# Nanobody design against a DUF167 domain-containing protein

The target was a DUF167 domain-containing protein from a Candidatus Saccharibacteria bacterium.

Target sequence: MNVTKVTLTVKPNSKTDLVQKVGDELVVRVKARAVDGKANETVIKLVADYLGLPKTHLQIKRGATGKHKVIEIDT

Starting nanobody, numbered sequentially along the chain: DVQLQESGGGLVQAGGSLRLSCAASGSVDDFDVMGWWRQAPGKEREFVARIDNGGETILADSVKGRFTISIDSAENTLALQMNRLKPEDTAVYYCFANRGRQYWGQGTQVTVSS

The predicted pose of the binder on its target:
């Protein structure tokens, strides 16, 4: 996956925390009931773990309060 | 479940080189991301390098120009070539892989003496 930005969809109220690649995007499942700014820290951690990078390499670029987000990766 | 096993660690003098390998029970080509993290005594685990399934690599600033990460599909291993080693590179090095879940190896000790 050769990316400087990652597009993702957050699915709340899931049974487990999980990141799956679907085409060129990620689907991020979280146990939390909401897809607001409070959940962003969990989303960043899950995506960082998935990508094998420190959290400090990732920033939410777009969609901070919605389920459709763009994360920028610092290379 | 996937199991990862590191090898190639040891004692080396500053300026020297080591090559770490990480063997996987599944095919290394099936992971979305593989990489290396390290942990020195009394410190948090620190990112070293990662490689994705397209061959794109990211290395920590502290190792850029000295370390190279690669996948050897023929040997089914992830490798970390470490050149111009410094005492501050001393740590336990852990292999990491992701395919829906995270998998970690048990670690291999690298000790760099001055």
């Amino acid at each position: 996956m050769n990316v400087t930005k990652v597009t993702l969809t957050v699915k709340p109220n899931s049974k487990t925390d999980l990141v799956q690649k679907v085409g060129d995007e990620l689907v991020v499942r979280v146990k939390a009931r909401a897809v607001d700014g409070k959940a962003n820290e969990t989303v960043i951690k899950l995506v960082a773990d998935y990508l094998g990078l420190p959290k400090t390499h990732l920033q939410i670029k777009r969609g901070a309060t919605g389920k459709h987000k763009v994360i920028e990766i610092d290379t | 479940d996937v199991q990862l096993q590191e090898s190639g660690g040891g004692l080396v003098q500053a300026g020297g080189s080591l090559r770490l390998s990480c063997a996987a029970s599944g095919s290394v080509d099936d992971f979305d991301v593989m990489g290396w993290w390290r942990q020195a005594p009394g410190k948090e685990r620190e990112f070293v390098a990662r490689i994705d399934n397209g061959g794109e690599t990211i290395l920590a600033d502290s190792v850029k120009g000295r370390f190279t990460i690669s996948i050897d599909s023929a040997e089914n291993t992830l490798a970390l070539q470490m050149n111009r080693l410094k005492p501050e590179d001393t740590a336990v090095y852990y292999c990491f892989a992701n395919r829906g879940r995270q998998y970690w190896g048990q670690g291999t000790q690298v000790t760099v003496s001055s």

All structures and binding effects described here were computed, not measured.

Trial 1. Gly55Thr + Asn98Asp + Gly100Arg was predicted to impair binding severely. In the baseline, CDR3 residue Asn98 had rested against target Tyr50, Gly100 had grazed target Leu18 and Val19, and Gly55 in CDR2 had no lasting contact. The variant could not be placed reliably on the target. The new charges or the loss of two flexible glycines might have been responsible.

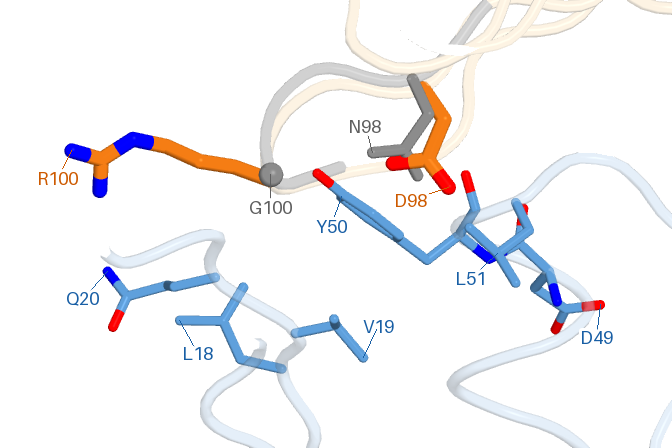
Asn98Asp and Gly100Arg overlaid on the earlier pose near target Leu18, Val19, Asp49 and Tyr50, with old side chains gray, new ones orange and target residues blue. In every panel, a dashed line is a polar contact in that particular model; a bond that most other predictions lack is treated as absent in the text.

Trial 2. With Ile58Val, computed binding went down sharply. This CDR2 isoleucine had packed against target Leu53 and Thr75, and the variant's binding geometry was uncertain. Valine is only one carbon smaller, which suggested that the contact needed the full reach of isoleucine.

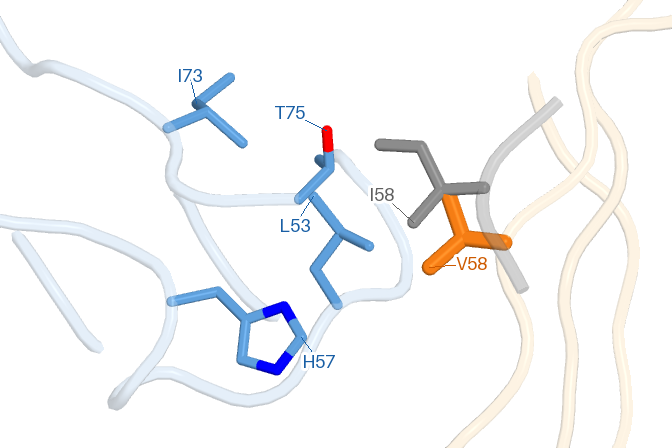
Ile58Val with target Leu53, His57, Ile73 and Thr75.

Trial 3. Ile58Leu + Phe96Tyr was expected to give a weaker binder, and no dependable complex emerged. Leucine kept the size of isoleucine but moved its branch point beside target Leu53. Tyrosine added a hydroxyl to the CDR3 ring that had lain against target Gly52. Either could have disturbed a close fit.

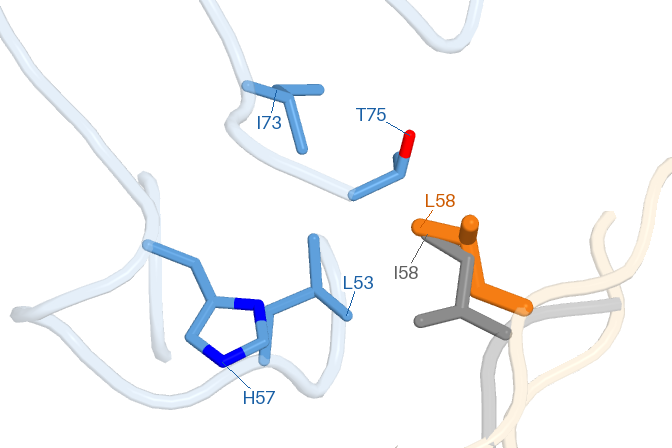
Ile58Leu with target Leu53, His57, Ile73 and Thr75.

Trial 4. Predicted affinity decreased greatly with Gly54Ala + Phe96Trp. Gly54 in CDR2 had made no persistent contact, whereas Phe96 had covered target Gly52. Both replacements added bulk, but without a trustworthy pose their effects could not be separated.

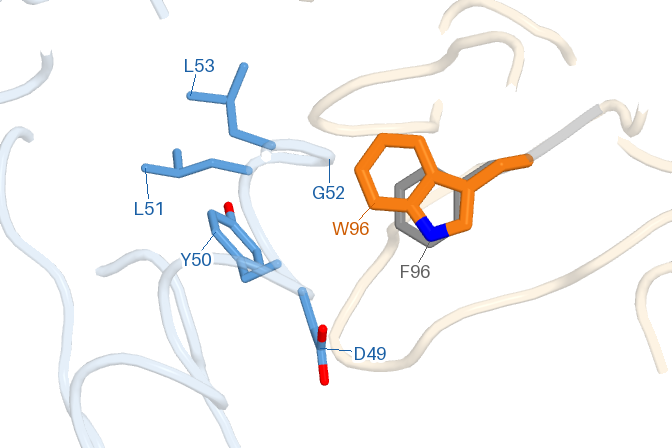
Phe96Trp overlaid on the earlier pose beside target Asp49 to Leu53.

Trial 5. Val33Glu was expected to reduce affinity drastically. Val33 in CDR1 had sat against target Leu51, at the end of a helix, and the variant found no well-defined position. A carboxylate is costly to strip of water and probably made a poor partner for that leucine.

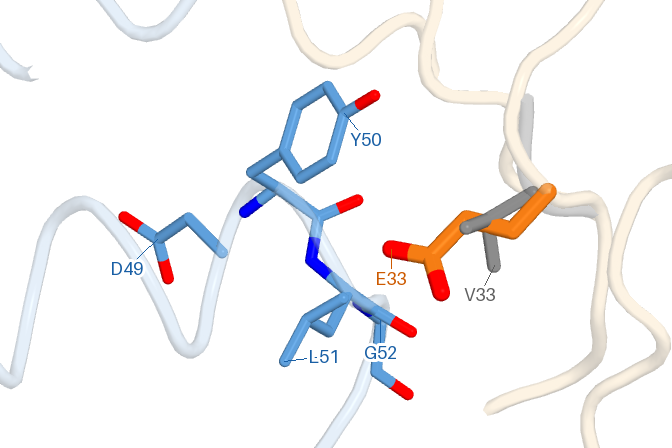
Val33Glu overlaid on the earlier pose beside target Asp49 to Gly52.

Trial 6. Glu56Asn + Ile58Asp + Gln102His was predicted to impair binding strongly, leaving the complex unresolved. Glu56 in CDR2 had lacked a stable partner, while Gln102 in CDR3 had leaned on target Asp49. Placing a short, charged aspartate beside target Leu53 was a plausible cause, although it was not tested alone.

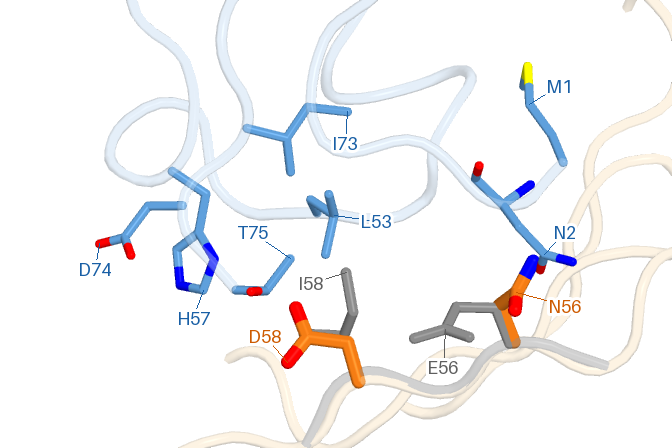
Ile58Asp and Glu56Asn overlaid on the earlier pose near target Met1, Leu53, Ile73 and Thr75.

Trial 7. Asn53Lys + Phe96Trp left computed binding about the same. Lysine gave up the faint contact between CDR2 residue Asn53 and target Lys21. The larger tryptophan ring kept target Gly52 and also reached Leu51. Position 96 could therefore accommodate tryptophan here, which cast suspicion on Gly54Ala, or on the combination, in trial 4.

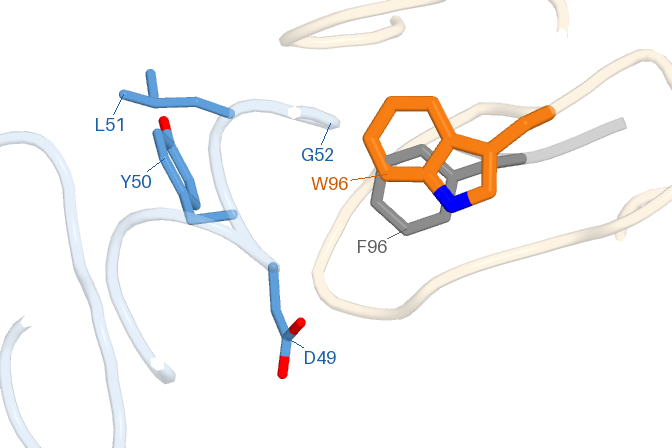
Phe96Trp with target Asp49, Tyr50, Leu51 and Gly52.

Trial 8. Phe96Gln lowered predicted affinity, and its placement on the target was unreliable. Having no side chain, target Gly52 exposes backbone on which a flat ring can lie. A flexible, polar glutamine presumably covered that surface less well than phenylalanine or tryptophan.

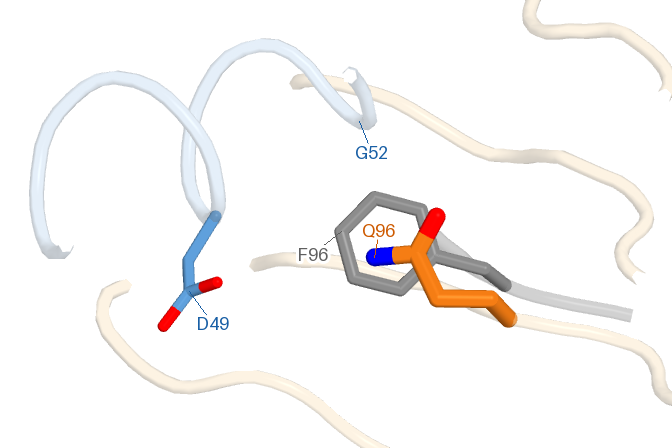
Phe96Gln with target Asp49 and Gly52.

Trial 9. Ile58His was expected to be a much weaker binder. A flat, polar ring replaced the branched hydrocarbon against target Leu53 and Thr75, and no convincing arrangement resulted. Together with the valine result, this suggested that the site was sensitive to the shape of its nonpolar partner.

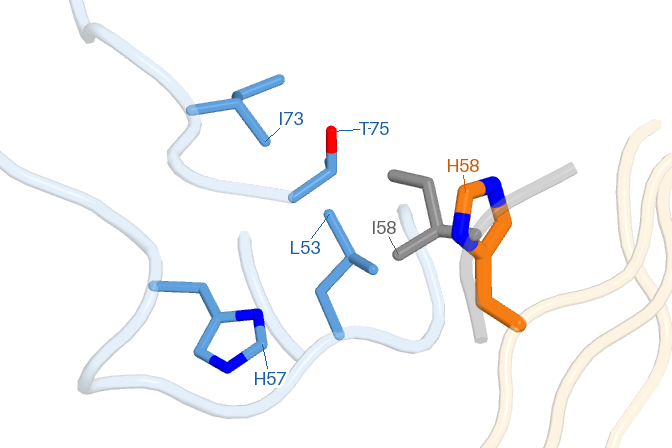
Ile58His with target Leu53, His57, Ile73 and Thr75.

Trial 10. Computed binding went down with Gly100Asn, which had no reliable pose. Gly100 had only brushed target Leu18 and Val19, so lost contacts explained little. CDR3 may have needed the backbone freedom of glycine, or lacked room for a side chain there.

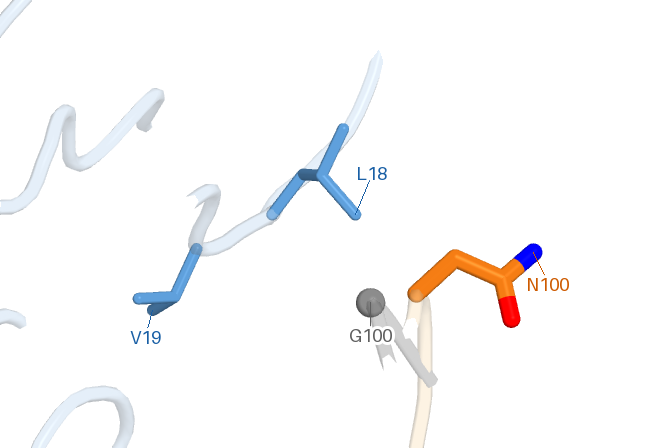
Gly100Asn overlaid on the earlier pose near target Leu18 and Val19.

Trial 11. Asp32Leu + Asn53Lys + Gly55Val caused a large decrease in predicted affinity, with the complex poorly defined. Asp32 in CDR1 had both packed against and hydrogen-bonded to target Tyr50, a bond that a leucine side chain cannot make. Valine may also have strained CDR2 at position 55. Lys53 seemed less suspect, having been tolerated in trial 7.

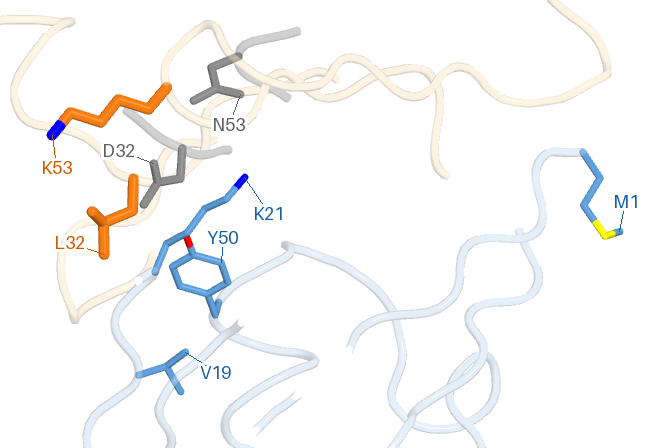
Asp32Leu and Asn53Lys with target Met1, Val19, Lys21 and Tyr50.

Trial 12. Val33Leu was predicted to impair binding greatly. The side chain facing target Leu51 stayed hydrophobic, yet the variant could not be positioned with confidence. Since leucine and glutamate are both longer than valine, the space there probably favored a compact residue.

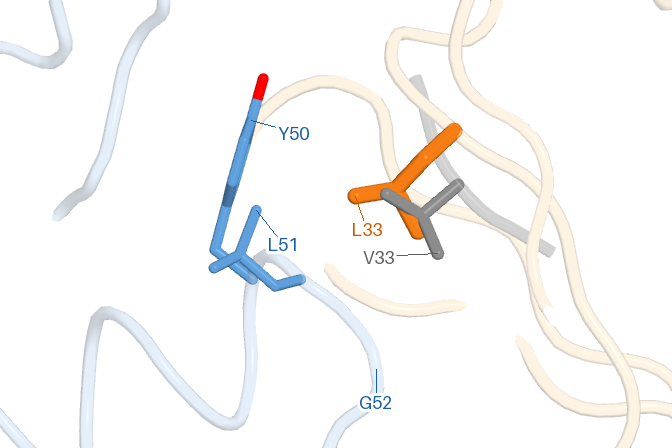
Val33Leu with target Tyr50, Leu51 and Gly52.

Trial 13. Asp32Asn + Gly54Asp was expected to enhance affinity, and it became the new baseline. Asn32 stayed against target Tyr50 and hydrogen-bonded to its backbone. Where glycine had offered no steady contact, Asp54 formed a salt bridge with target Lys21 and a hydrogen bond to the Met1 backbone. Elsewhere, binder Val33 gained target Gly52 and binder Ile58 gained target Val3, while binder Trp37 lost target Leu53 and binder Asn98 lost target Tyr50. The new polar anchor was an attractive explanation, but neither change was isolated.

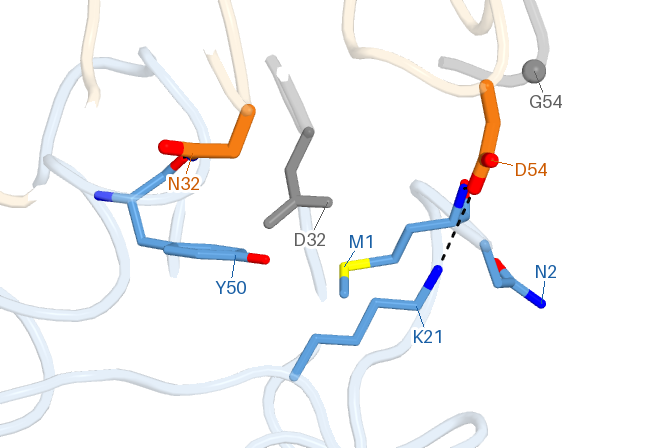
Asp32Asn and Gly54Asp with target Met1, Asn2, Lys21 and Tyr50.

Trial 14. With Arg50Ile + Asp52Ser, both in CDR2, predicted affinity decreased. Isoleucine packed against target Val3 and Leu53 but lost arginine's hydrogen bond to the Leu51 backbone. Serine only skimmed target Met1 and Val3, losing aspartate's bond to the Met1 backbone. Binder Trp37 gained contacts with target Gly52 and Leu53, but binder Asn32 and Asn98 lost their bonds to the target backbone, and Val33 lost target Gly52. Extra packing apparently did not repay the lost hydrogen bonds.

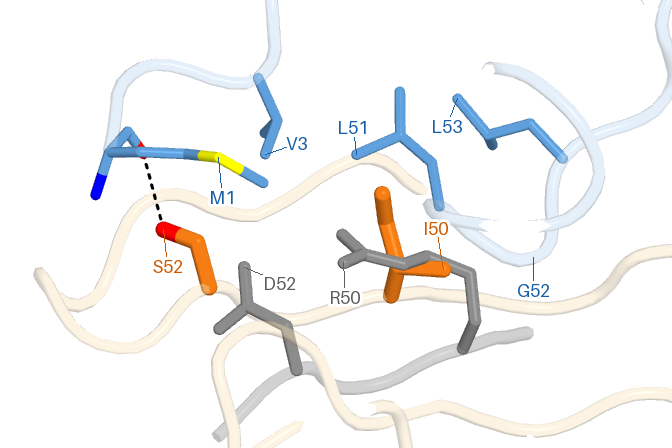
Arg50Ile and Asp52Ser with target Met1, Val3 and Leu51 to Leu53.

Trial 15. Computed binding went up with Asp29Ser + Asp30Ser + Asn53Arg, and all three changes were carried forward. None of these CDR1 and CDR2 positions touched the target consistently before or after, so contacts did not explain the gain. Removing two negative charges and adding a positive one may have altered longer-range electrostatics or loop conformation.

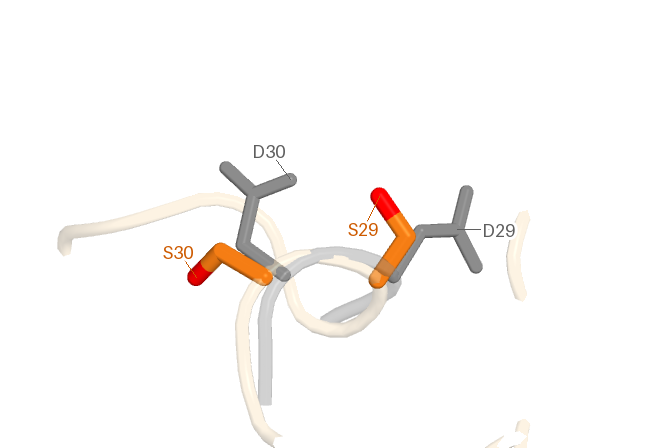
Asp29Ser and Asp30Ser, with no target residue near enough to be drawn.

Trial 16. Asn32Asp + Ile58Leu + Gly100Pro was expected to reduce affinity steeply, and it yielded no credible pose. It restored a charge beside target Tyr50, reshaped the side chain touching target Val3, Leu53 and Thr75, and put a rigid proline into CDR3. Earlier trials had raised doubts at all three positions, so none could be singled out.

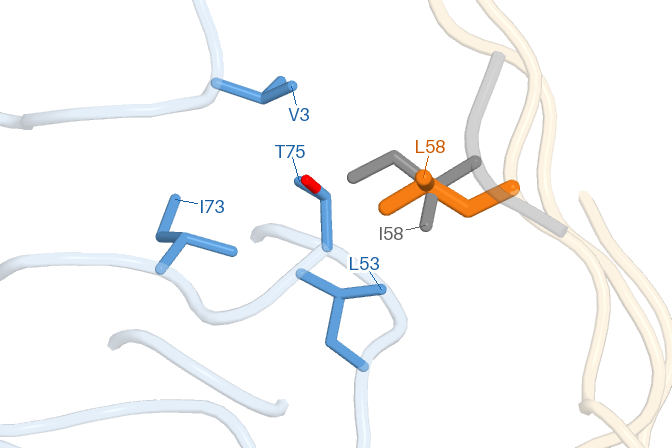
Ile58Leu with target Val3, Leu53, Ile73 and Thr75.

Trial 17. Gln102Asn was predicted to improve binding and joined the baseline. Glutamine had only packed against target Asp49, whereas asparagine also hydrogen-bonded to it. Being one carbon shorter probably placed the amide better. Binder Asn98 also gained packing against target Asp49 and binder Trp37 regained target Leu53, although binder Asn32 lost its bond to the target Tyr50 backbone.

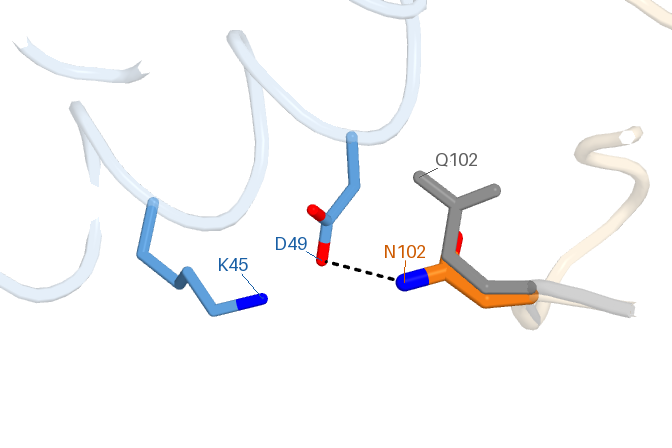
Gln102Asn with target Lys45 and Asp49.

Trial 18. Glu56Arg + Asn102Ser was expected to be a weaker binder. Glu56 had rested on target Val3, but arginine found no steady partner. Serine, perhaps too short, lost the hydrogen bond to target Asp49 and hardly reached it. Binder Asn32 recovered its bond to the target Tyr50 backbone, while binder Asp52 lost its bond to target Met1. Both edges of the interface thus gave up contacts.

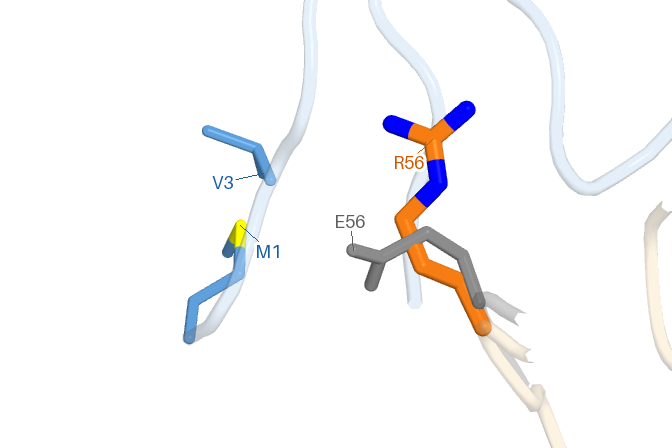
Glu56Arg with target Met1 and Val3.

Trial 19. Computed binding fell sharply with Asp52Glu + Ile58Thr + Asn102Asp, and the mode of binding became uncertain. Glutamate lengthened the residue that had bonded to target Met1, threonine put a smaller, polar group against target Val3 and Leu53, and aspartate faced the like charge of target Asp49. Any of these could have contributed.

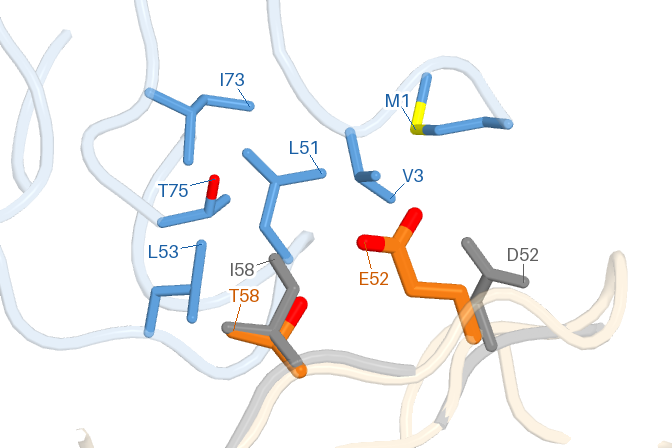
Ile58Thr and Asp52Glu overlaid on the earlier pose near target Met1, Val3, Leu53 and Thr75.

The best design overall came from trial 17 and carried Asp29Ser + Asp30Ser + Asp32Asn + Asn53Arg + Gly54Asp + Gln102Asn. Its predicted binding was far better than that of the starting nanobody, and its interface was modelled with confidence.

Final sequence: DVQLQESGGGLVQAGGSLRLSCAASGSVSSFNVMGWWRQAPGKEREFVARIDRDGETILADSVKGRFTISIDSAENTLALQMNRLKPEDTAVYYCFANRGRNYWGQGTQVTVSS

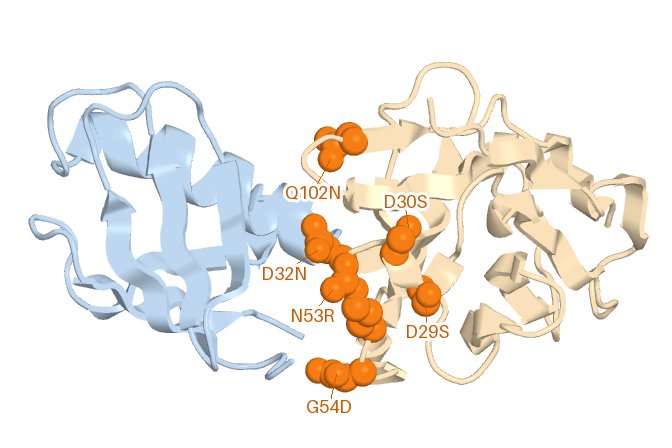
The whole final complex, with the target pale blue, the binder pale orange and the side chains that differ from the start as orange spheres.

Against this target, the predictions favored a closely fitted nonpolar center covering Leu51, Gly52, Leu53, Pro54 and Val3. On the binder, this meant a compact valine at 33, isoleucine at 58 and an aromatic ring at 96. Framework residues Trp37 and Phe47 covered target Leu53 and Pro54, and binder Lys64 bonded to the target Thr75 backbone, though these three were never varied.

Around that center, the predictions favored polar groups of the right length. Binder Arg50 bonded to the target Leu51 backbone, and binder Asp52 and Asp54 to the Met1 backbone, although the salt bridge to target Lys21 did not persist in the final model. Neutral asparagines suited the target's helix, with binder Asn32 against Tyr50 and binder Asn98 and Asn102 bonded to Asp49. Less negative charge in CDR1 also accompanied predicted gains.

The predictions disfavored longer side chains at binder position 33, every replacement tried for Ile58, a polar amide at 96 and the loss of Gly100. Variants that replaced Gly55 or put an acid near target Asp49 also fared badly, but those changes were only tested alongside others.